# Mutational analysis of a nanobody against a RelE/ParE family toxin

The target is a type II toxin-antitoxin system RelE/ParE family toxin from Bacteroidota.

Target sequence: MEKIFEVILSSTAIDSYEAIVEQIHARWGEKVANKFELKAFKTLEILKDKPFVFKEIDNYPNLRKGLVNKNCSFFYEVSSSQVQILFFWDNRQEPLFNE

Starting nanobody sequence: QVQLVESGGGMVQPGGSLRLSCAASGFTFSRKIMSWVRRAPGKGPEWVSTIFSSDGLKYYADSVKGRFTISRDNAKNTLYLQMNSLKPEDTALYYCARGAYIGNIRLESSYWGQGTQVTVSS

Predicted structure:
């Protein structure tokens, strides 16, 4: 029987998410921003049932990198009953975990 | 300092309408995730509606879908909740929040107003 996890956005996740949406809106307008936000929240909904669908980051145990789309990642941890979203990252910036 | 001040509550008969307002200050209001949350007597908080960073994406609890409409005016730094076809079950203290909930996804850090009372009774 699959366990259902509570998905929680940290304050840093909220701030980084809103900053990314602001950038999308400024560059490509409201309609593109709407599509991004819908996809972002549908992706987070998947984590309630499948918290381990995205891979752990090498050398950073318990930290996982999810994708909203090719241009936007998010980082999260899974505990016994919770998925904590730590922040969102615009992949067009310098890579955060580039080795 | 973040401030959220709700207004527009009151007493109304079943089937009636109210429009709640939330005046925001102390932060850049546009494109922030904003929510309405309510608390009925003796109960915990219940998420009502969220407007996303983009104004075109809005989410509603099943109990209010089709009856309530969230909106905002970024020029006036004001969030709105239009409540139509009100039922006694809608009786609650209604809070404006920056963040709080989106459905059953919880936002860990949020700022809340003091609330405005809505009472629906015959």
């Amino acid at each position: 029987m699959e366990k259902i996890f509570e998905v929680i956005l940290s304050s840093t996740a909220i701030d980084s998410y809103e900053a990314i949406v602001e950038q999308i809106h400024a560059r490509w307008g409201e309609k593109v921003a709407n599509k991004f936000e819908l996809k972002a929240f549908k992706t987070l909904e998947i984590l309630k049932d499948k918290p381990f669908v995205f891979k752990e980051i090498d050398n950073y145990p318990n930290l996982r990198k999810g994708l909203v789309n090719k241009n936007c990642s998010f980082f999260y941890e899974v505990s016994s009953s919770q998925v904590q979203i730590l922040f969102f990252w615009d992949n067009r910036q310098e890579p955060l975990f580039n080795e | 300092q973040v401030q959220l001040v709700e207004s527009g509550g009151g007493m109304v008969q079943p089937g009636g309408s109210l429009r709640l307002s939330c005046a925001a200050s102390g932060f850049t209001f546009s494109r922030k995730i904003m929510s309405w949350v309510r608390r009925a007597p003796g109960k915990g908080p219940e998420w009502v509606s969220t407007i996303f960073s983009s104004d075109g994406l809005k989410y509603y609890a099943d109990s209010v879908k089709g009856r309530f409409t969230i909106s905002r005016d970024n020029a006036k730094n004001t969030l709105y909740l239009q409540m139509n076809s009100l039922k006694p079950e809608d009786t609650a203290l209604y809070y404006c929040a920056r963040g709080a909930y989106i459905g059953n996804i919880r936002l860990e850090s949020s700022y809340w107003g003091q609330g405005t009372q809505v009472t629906v009774s015959s």

All structures and binding effects described here are computed predictions rather than measurements.

## 1. Ile105→Val

With Ile105→Val in the binder's CDR3 (numbered sequentially along the chain), predicted binding suffers greatly. Isoleucine rests against target Val7, Phe41 and Glu45, bridging a strand and a helix. Valine, one carbon shorter, reaches only Val7, which suggests that the span to the helix matters. The starting design remains the parent sequence.

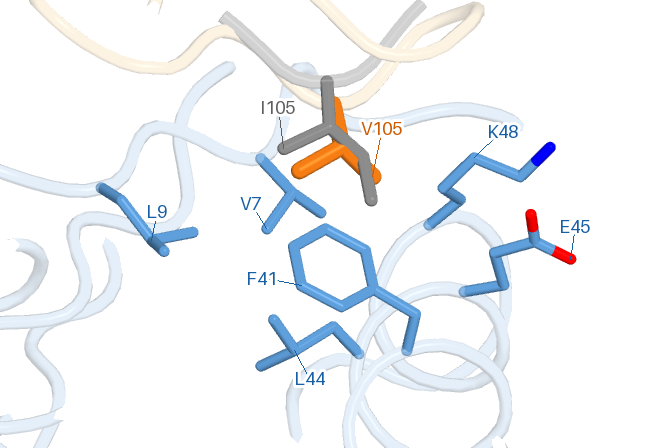
Ile105→Val, with the old side chain in gray, the new one in orange and target residues, including Val7, Phe41 and Glu45, in blue. Only one of the repeated predictions is pictured each time, with dashes for its possible hydrogen bonds; a bond that most other predictions lack is treated as absent in the text.

## 2. Ile102→Val

Owing to Ile102→Val in CDR3, the modelled interaction is reinforced. Either side chain lies against target Phe41, so the smaller residue preserves the hydrophobic contact. Elsewhere, binder Ser53 gains a hydrogen bond to target Glu37, perhaps because reduced bulk lets the loops settle better against the helix. This design becomes the parent sequence.

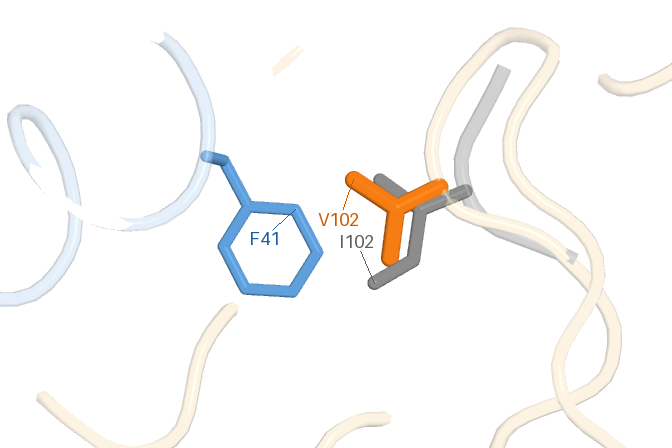
Ile102→Val beside target Phe41.

## 3. Phe52→Lys

The CDR2 variant Phe52→Lys is predicted to bind far more loosely than the parent sequence. Lysine keeps the contacts with target Glu37 and Phe41 and adds a hydrogen bond to the Glu37 backbone. However, binder Ser53 loses its contact with target Val21 and its backbone hydrogen bond to Glu37, while binder Ser54 leaves target Ala33. A charge beside the Phe41 ring is probably costly to bury and may unsettle the loop.

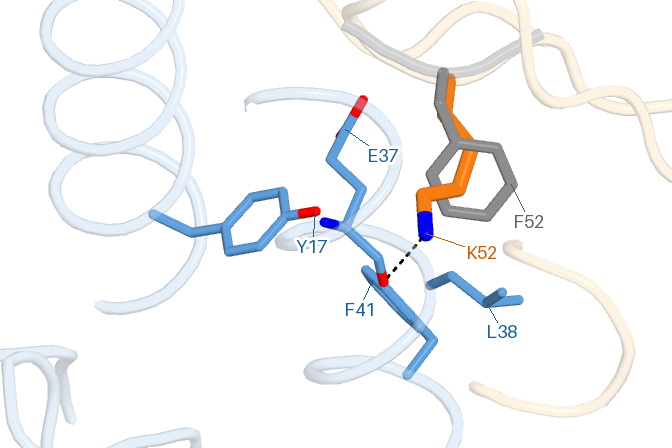
Phe52→Lys among target Tyr17, Glu37, Leu38 and Phe41.

## 4. Phe52→Trp

For Phe52→Trp, computed affinity is lower than that of the parent sequence. The larger ring reaches target Tyr17 as well as Glu37 and Phe41, but binder Ser53 separates from target Val21, and binder Ser54 from target Ala33 and Asn34. The added bulk seems to gain its contact at the expense of its neighbours.

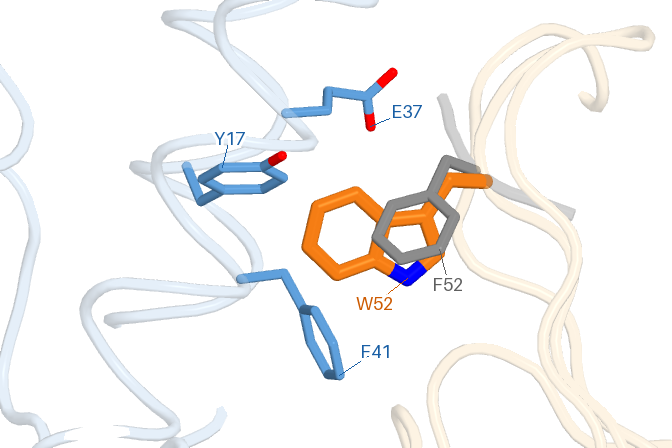
Phe52→Trp with target Tyr17, Glu37 and Phe41.

## 5. Lys32→Arg

The expectation is that Lys32→Arg in CDR1 leaves binding essentially unchanged. Lysine leans on target Glu18, whereas arginine forms a salt bridge with it, and binder Ser53 loses contact with target Val21. The changes may offset each other, or the ion pair may gain little in competition with water. The parent sequence keeps Lys32.

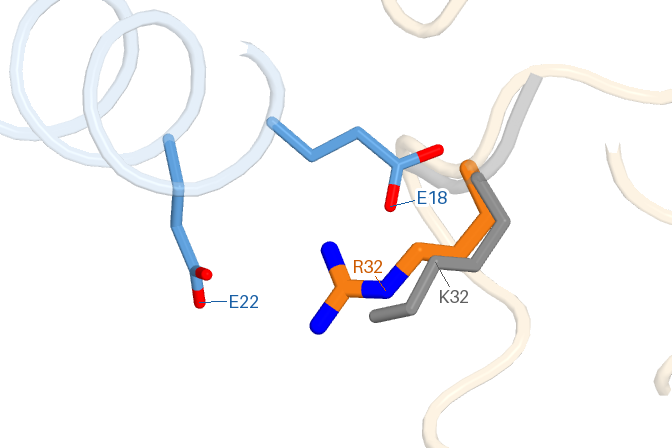
Lys32→Arg near target Glu18 and Glu22.

## 6. Phe52→Leu

The model suggests that Phe52→Leu raises affinity for the target. Leucine retains the contacts with target Glu37 and Phe41, so an aromatic ring is unnecessary here. Target Asn34 gains a contact with binder Leu57 and loses a hydrogen bond with binder Ser54. Taken with the lysine and tryptophan designs, this points to a site suited to a compact, uncharged hydrophobic residue. Leu52 joins Val102 in the parent sequence.

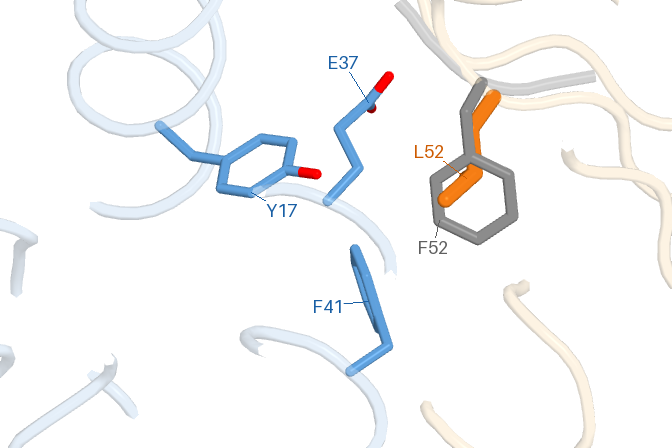
Phe52→Leu with target Tyr17, Glu37 and Phe41.

## 7. Ile105→Leu

In the case of Ile105→Leu, predicted binding suffers. Isoleucine now touches target Val7, Phe41, Leu44 and Glu45, and leucine meets the same residues, although binder Ser53 loses a hydrogen bond to target Glu37. The local contacts do not explain the decline, but isoleucine's β-branched shape may fit more closely.

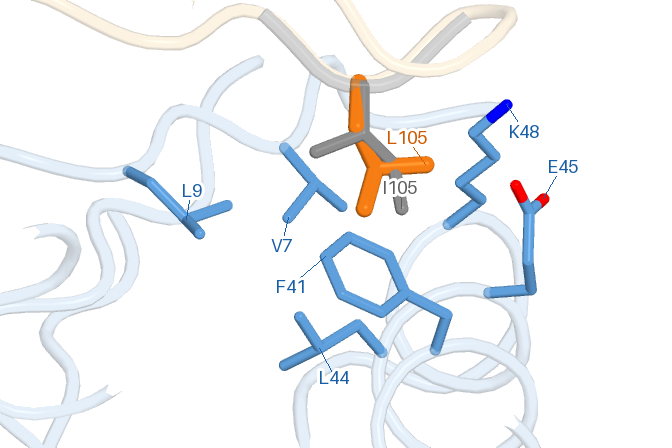
Ile105→Leu among target residues including Val7, Phe41, Leu44 and Glu45.

## 8. Leu107→Asp

As a result of Leu107→Asp in CDR3, the computed interaction is severely undermined. Leucine covers target Leu9 and Ile14, whereas the variant cannot be placed reliably on the target, leaving its contacts unknown. A plausible cause is the cost of stripping water from a carboxylate against this nonpolar patch.

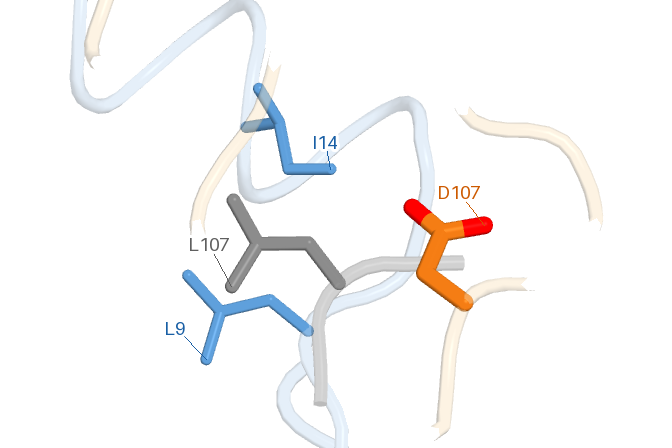
Leu107→Asp superimposed on the parent sequence's pose, with target Leu9 and Ile14.

## 9. Ser53→Gly

The CDR2 variant Ser53→Gly is predicted to bind on a par with the parent sequence. Glycine keeps the backbone hydrogen bond to target Glu37 but gives up serine's side-chain bond to that residue and its contact with target Val21. Binder Glu108 meanwhile gains a contact with target Leu9. The serine side chain appears dispensable, though the mutation is not carried forward.

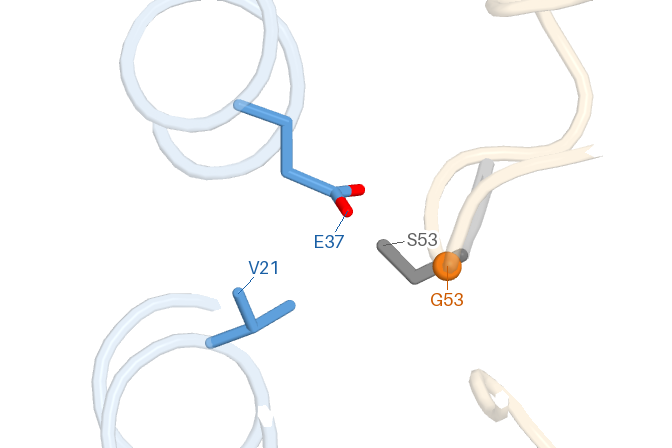
Ser53→Gly with target Val21 and Glu37.

## 10. Leu107→Val

For Leu107→Val, modelled affinity falls below that of the parent sequence. Valine still meets target Leu9 and Ile14, which also gain contacts with binder Ile105 and Ile33, respectively. The contacts alone therefore do not account for the result. The shorter side chain may fill the hydrophobic patch less completely.

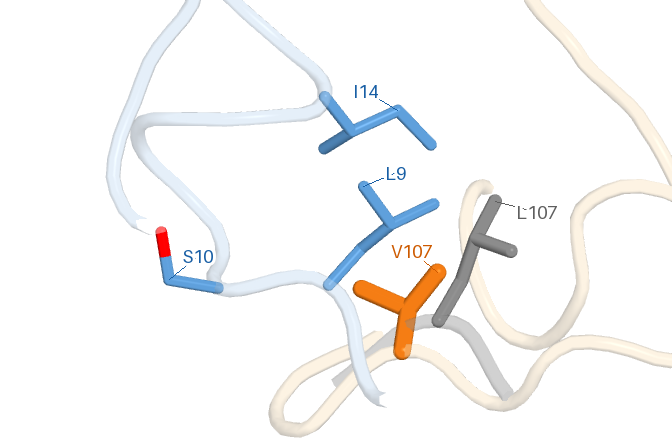
Leu107→Val beside target Leu9, Ser10 and Ile14.

## 11. Arg106→Tyr

Arg106→Tyr in CDR3 is expected to weaken binding. Arginine pairs its backbone with those of target Val7 and Leu9, lies across Ile8 and forms a salt bridge with Glu6. Tyrosine preserves the pairing and the Ile8 contact but not the salt bridge. The missing charge is the likely cause, and a new backbone hydrogen bond from binder Gly56 to target Glu30 evidently does not compensate.

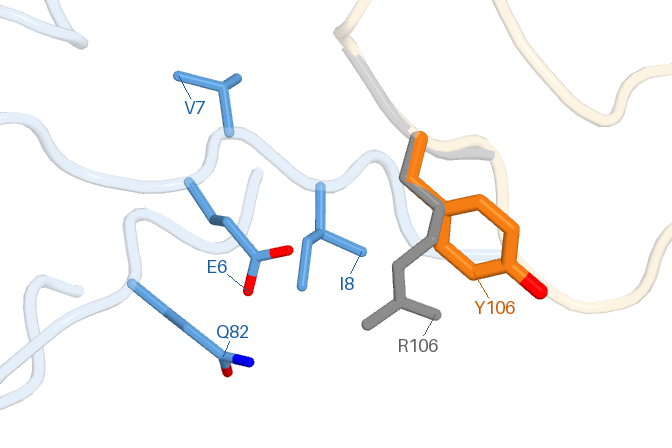
Arg106→Tyr with target Glu6, Val7, Ile8 and Gln82.

## 12. Ile33→Val

The model indicates that Ile33→Val in CDR1 leaves affinity lower than before. Isoleucine's contact with target Tyr17 gives way to a backbone hydrogen bond with target Glu18, which loses its salt bridge to binder Arg98. Although binder Ser54 gains a hydrogen bond to target Asn34, the lost ring contact and ion pair appear to matter more.

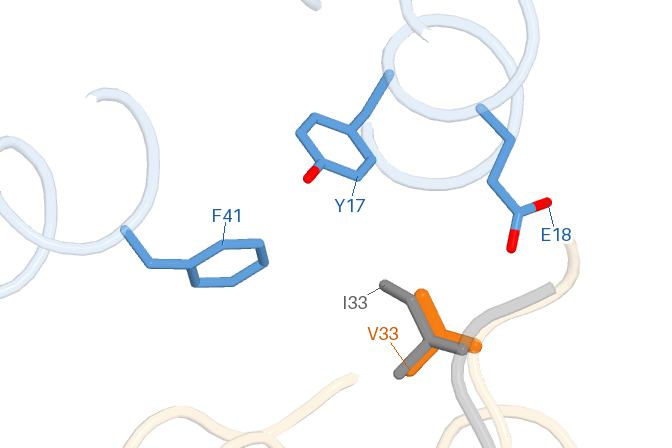
Ile33→Val among target Tyr17, Glu18 and Phe41.

## 13. Arg106→Leu

With Arg106→Leu, predicted binding declines. Like tyrosine, leucine maintains the backbone pairing with target Val7 and Leu9 and the contact with Ile8, but forfeits the salt bridge to Glu6. The agreement between aromatic and aliphatic replacements strengthens the inference that positive charge is useful here.

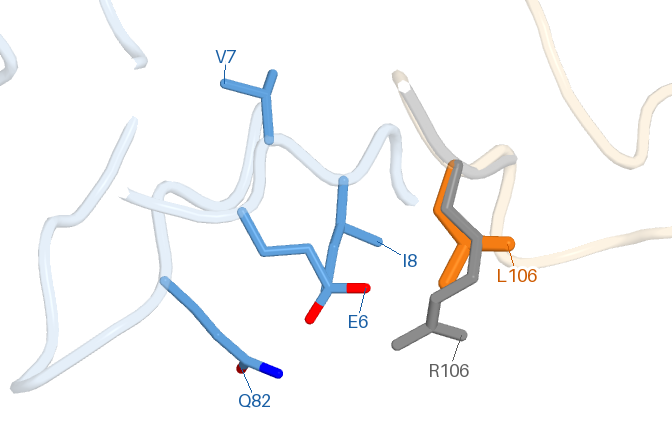
Arg106→Leu with target Glu6, Val7, Ile8 and Gln82.

## 14. Glu108→Pro

Owing to Glu108→Pro in CDR3, the modelled interaction is greatly weakened. Glutamate sits against target Ile8 and Ser10, hydrogen-bonds to Gln84 and pairs its backbone with that of Leu9. Proline touches only target Ile14, and the nanobody shifts. Binder Ile33 moves from target Tyr17 to Glu37 and Leu38, while binder Leu52 moves from target Glu37 and Phe41 to Leu38. Proline restricts the backbone and lacks an amide hydrogen, so it probably disrupts strand pairing as well as removing the side-chain contacts.

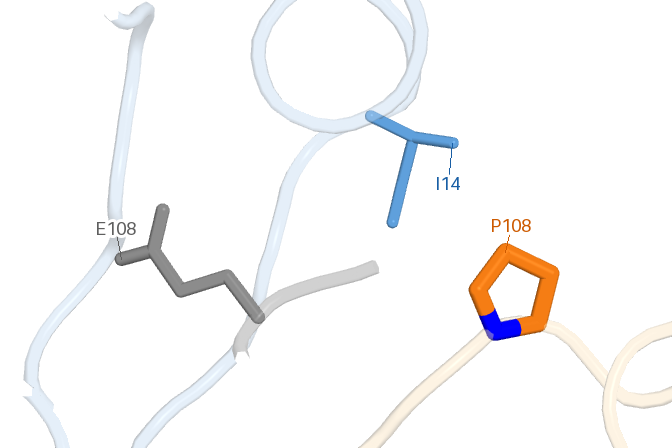
Glu108→Pro near target Ile14, with the parent binder superimposed on the new pose.

## 15. Arg98→Ser

The CDR3 variant Arg98→Ser is predicted to bind more loosely than the parent sequence. Arginine forms a salt bridge with target Glu18, whereas serine makes no persistent contact with the target. Binder Lys32 pairs with Glu18 instead, and binder Ser53 loses its backbone hydrogen bond to target Glu37. Lysine seems an incomplete substitute for the original partner.

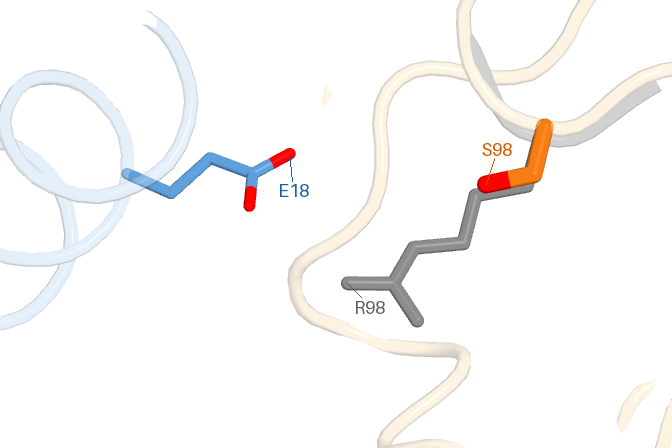
Arg98→Ser with target Glu18.

## 16. Ile105→Trp

For Ile105→Trp, computed affinity is far below that of the parent sequence. Isoleucine fits among target Val7, Phe41, Leu44 and Glu45, but no dependable binding arrangement emerges with tryptophan. The indole is probably too large for the space between strand and helix.

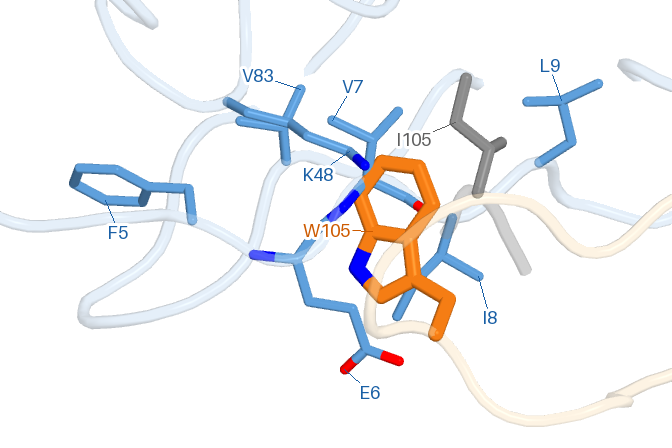
Ile105→Trp superimposed on the parent sequence's pose, with target residues including Phe5, Val7, Leu9 and Lys48.

## 17. Glu108→Asp

Glu108→Asp is expected to weaken binding greatly. The contacts with target Ile8, Leu9, Ser10 and Gln84 disappear, and aspartate finds no stable replacement. The nanobody shifts, with binder Ser54 and Leu57 leaving target Asn34 and Ser54 losing its backbone hydrogen bond to target Glu37. Because the charge is conserved, glutamate's reach or its greater tolerance of a strand conformation is probably what matters.

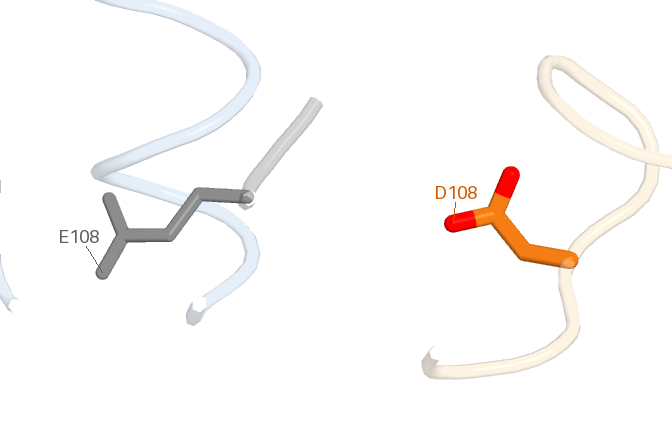
Glu108→Asp, with the parent binder superimposed on the new pose and no target residue near enough to be drawn.

## The final design and the target's preferences

The best design carries Ile102→Val and Phe52→Leu. It is predicted to bind far better than the starting nanobody, and its interface is modelled with confidence.

Final sequence: QVQLVESGGGMVQPGGSLRLSCAASGFTFSRKIMSWVRRAPGKGPEWVSTILSSDGLKYYADSVKGRFTISRDNAKNTLYLQMNSLKPEDTALYYCARGAYVGNIRLESSYWGQGTQVTVSS

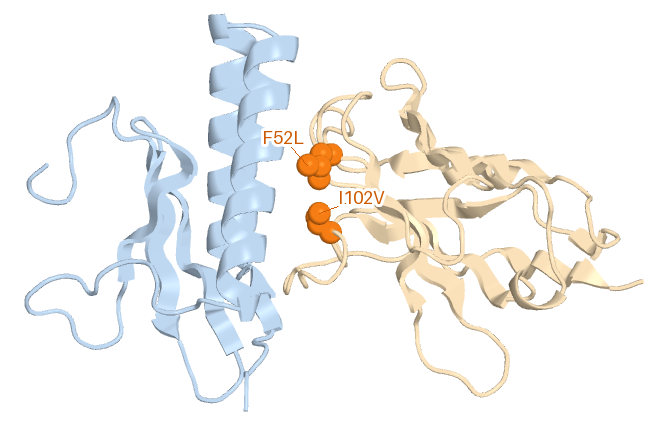
The final complex, with the target in pale blue, the binder in pale orange and the mutated side chains Leu52 and Val102 as orange spheres.

The predictions favor a binder whose CDR3 pairs, backbone to backbone, with the target strand from Val7 to Leu9. Binder positions 105 to 108 carry this part of the interface, and every replacement tested there lowers predicted affinity. Position 105 prefers isoleucine between strand and helix, and 106 a positive side chain facing target Glu6. Position 107 prefers leucine over target Leu9 and Ile14, and 108 a glutamate that reaches target Gln84.

Against the target's helices, the predictions favor modest aliphatic side chains around Phe41, namely binder Leu52 and Val102. They also favor keeping binder Ile33 on target Tyr17 and binder Arg98 paired with target Glu18. Binder positions 32 and 53 appear more permissive, tolerating arginine and glycine, respectively.

The changes to avoid, on this computed evidence, are charge at the binder's hydrophobic positions 52 and 107, tryptophan at 52 or 105, proline at 108 and loss of Arg98 or Arg106. Although trimming helps predicted binding at 52 and 102, removing even one carbon harms it at 33, 105, 107 and 108.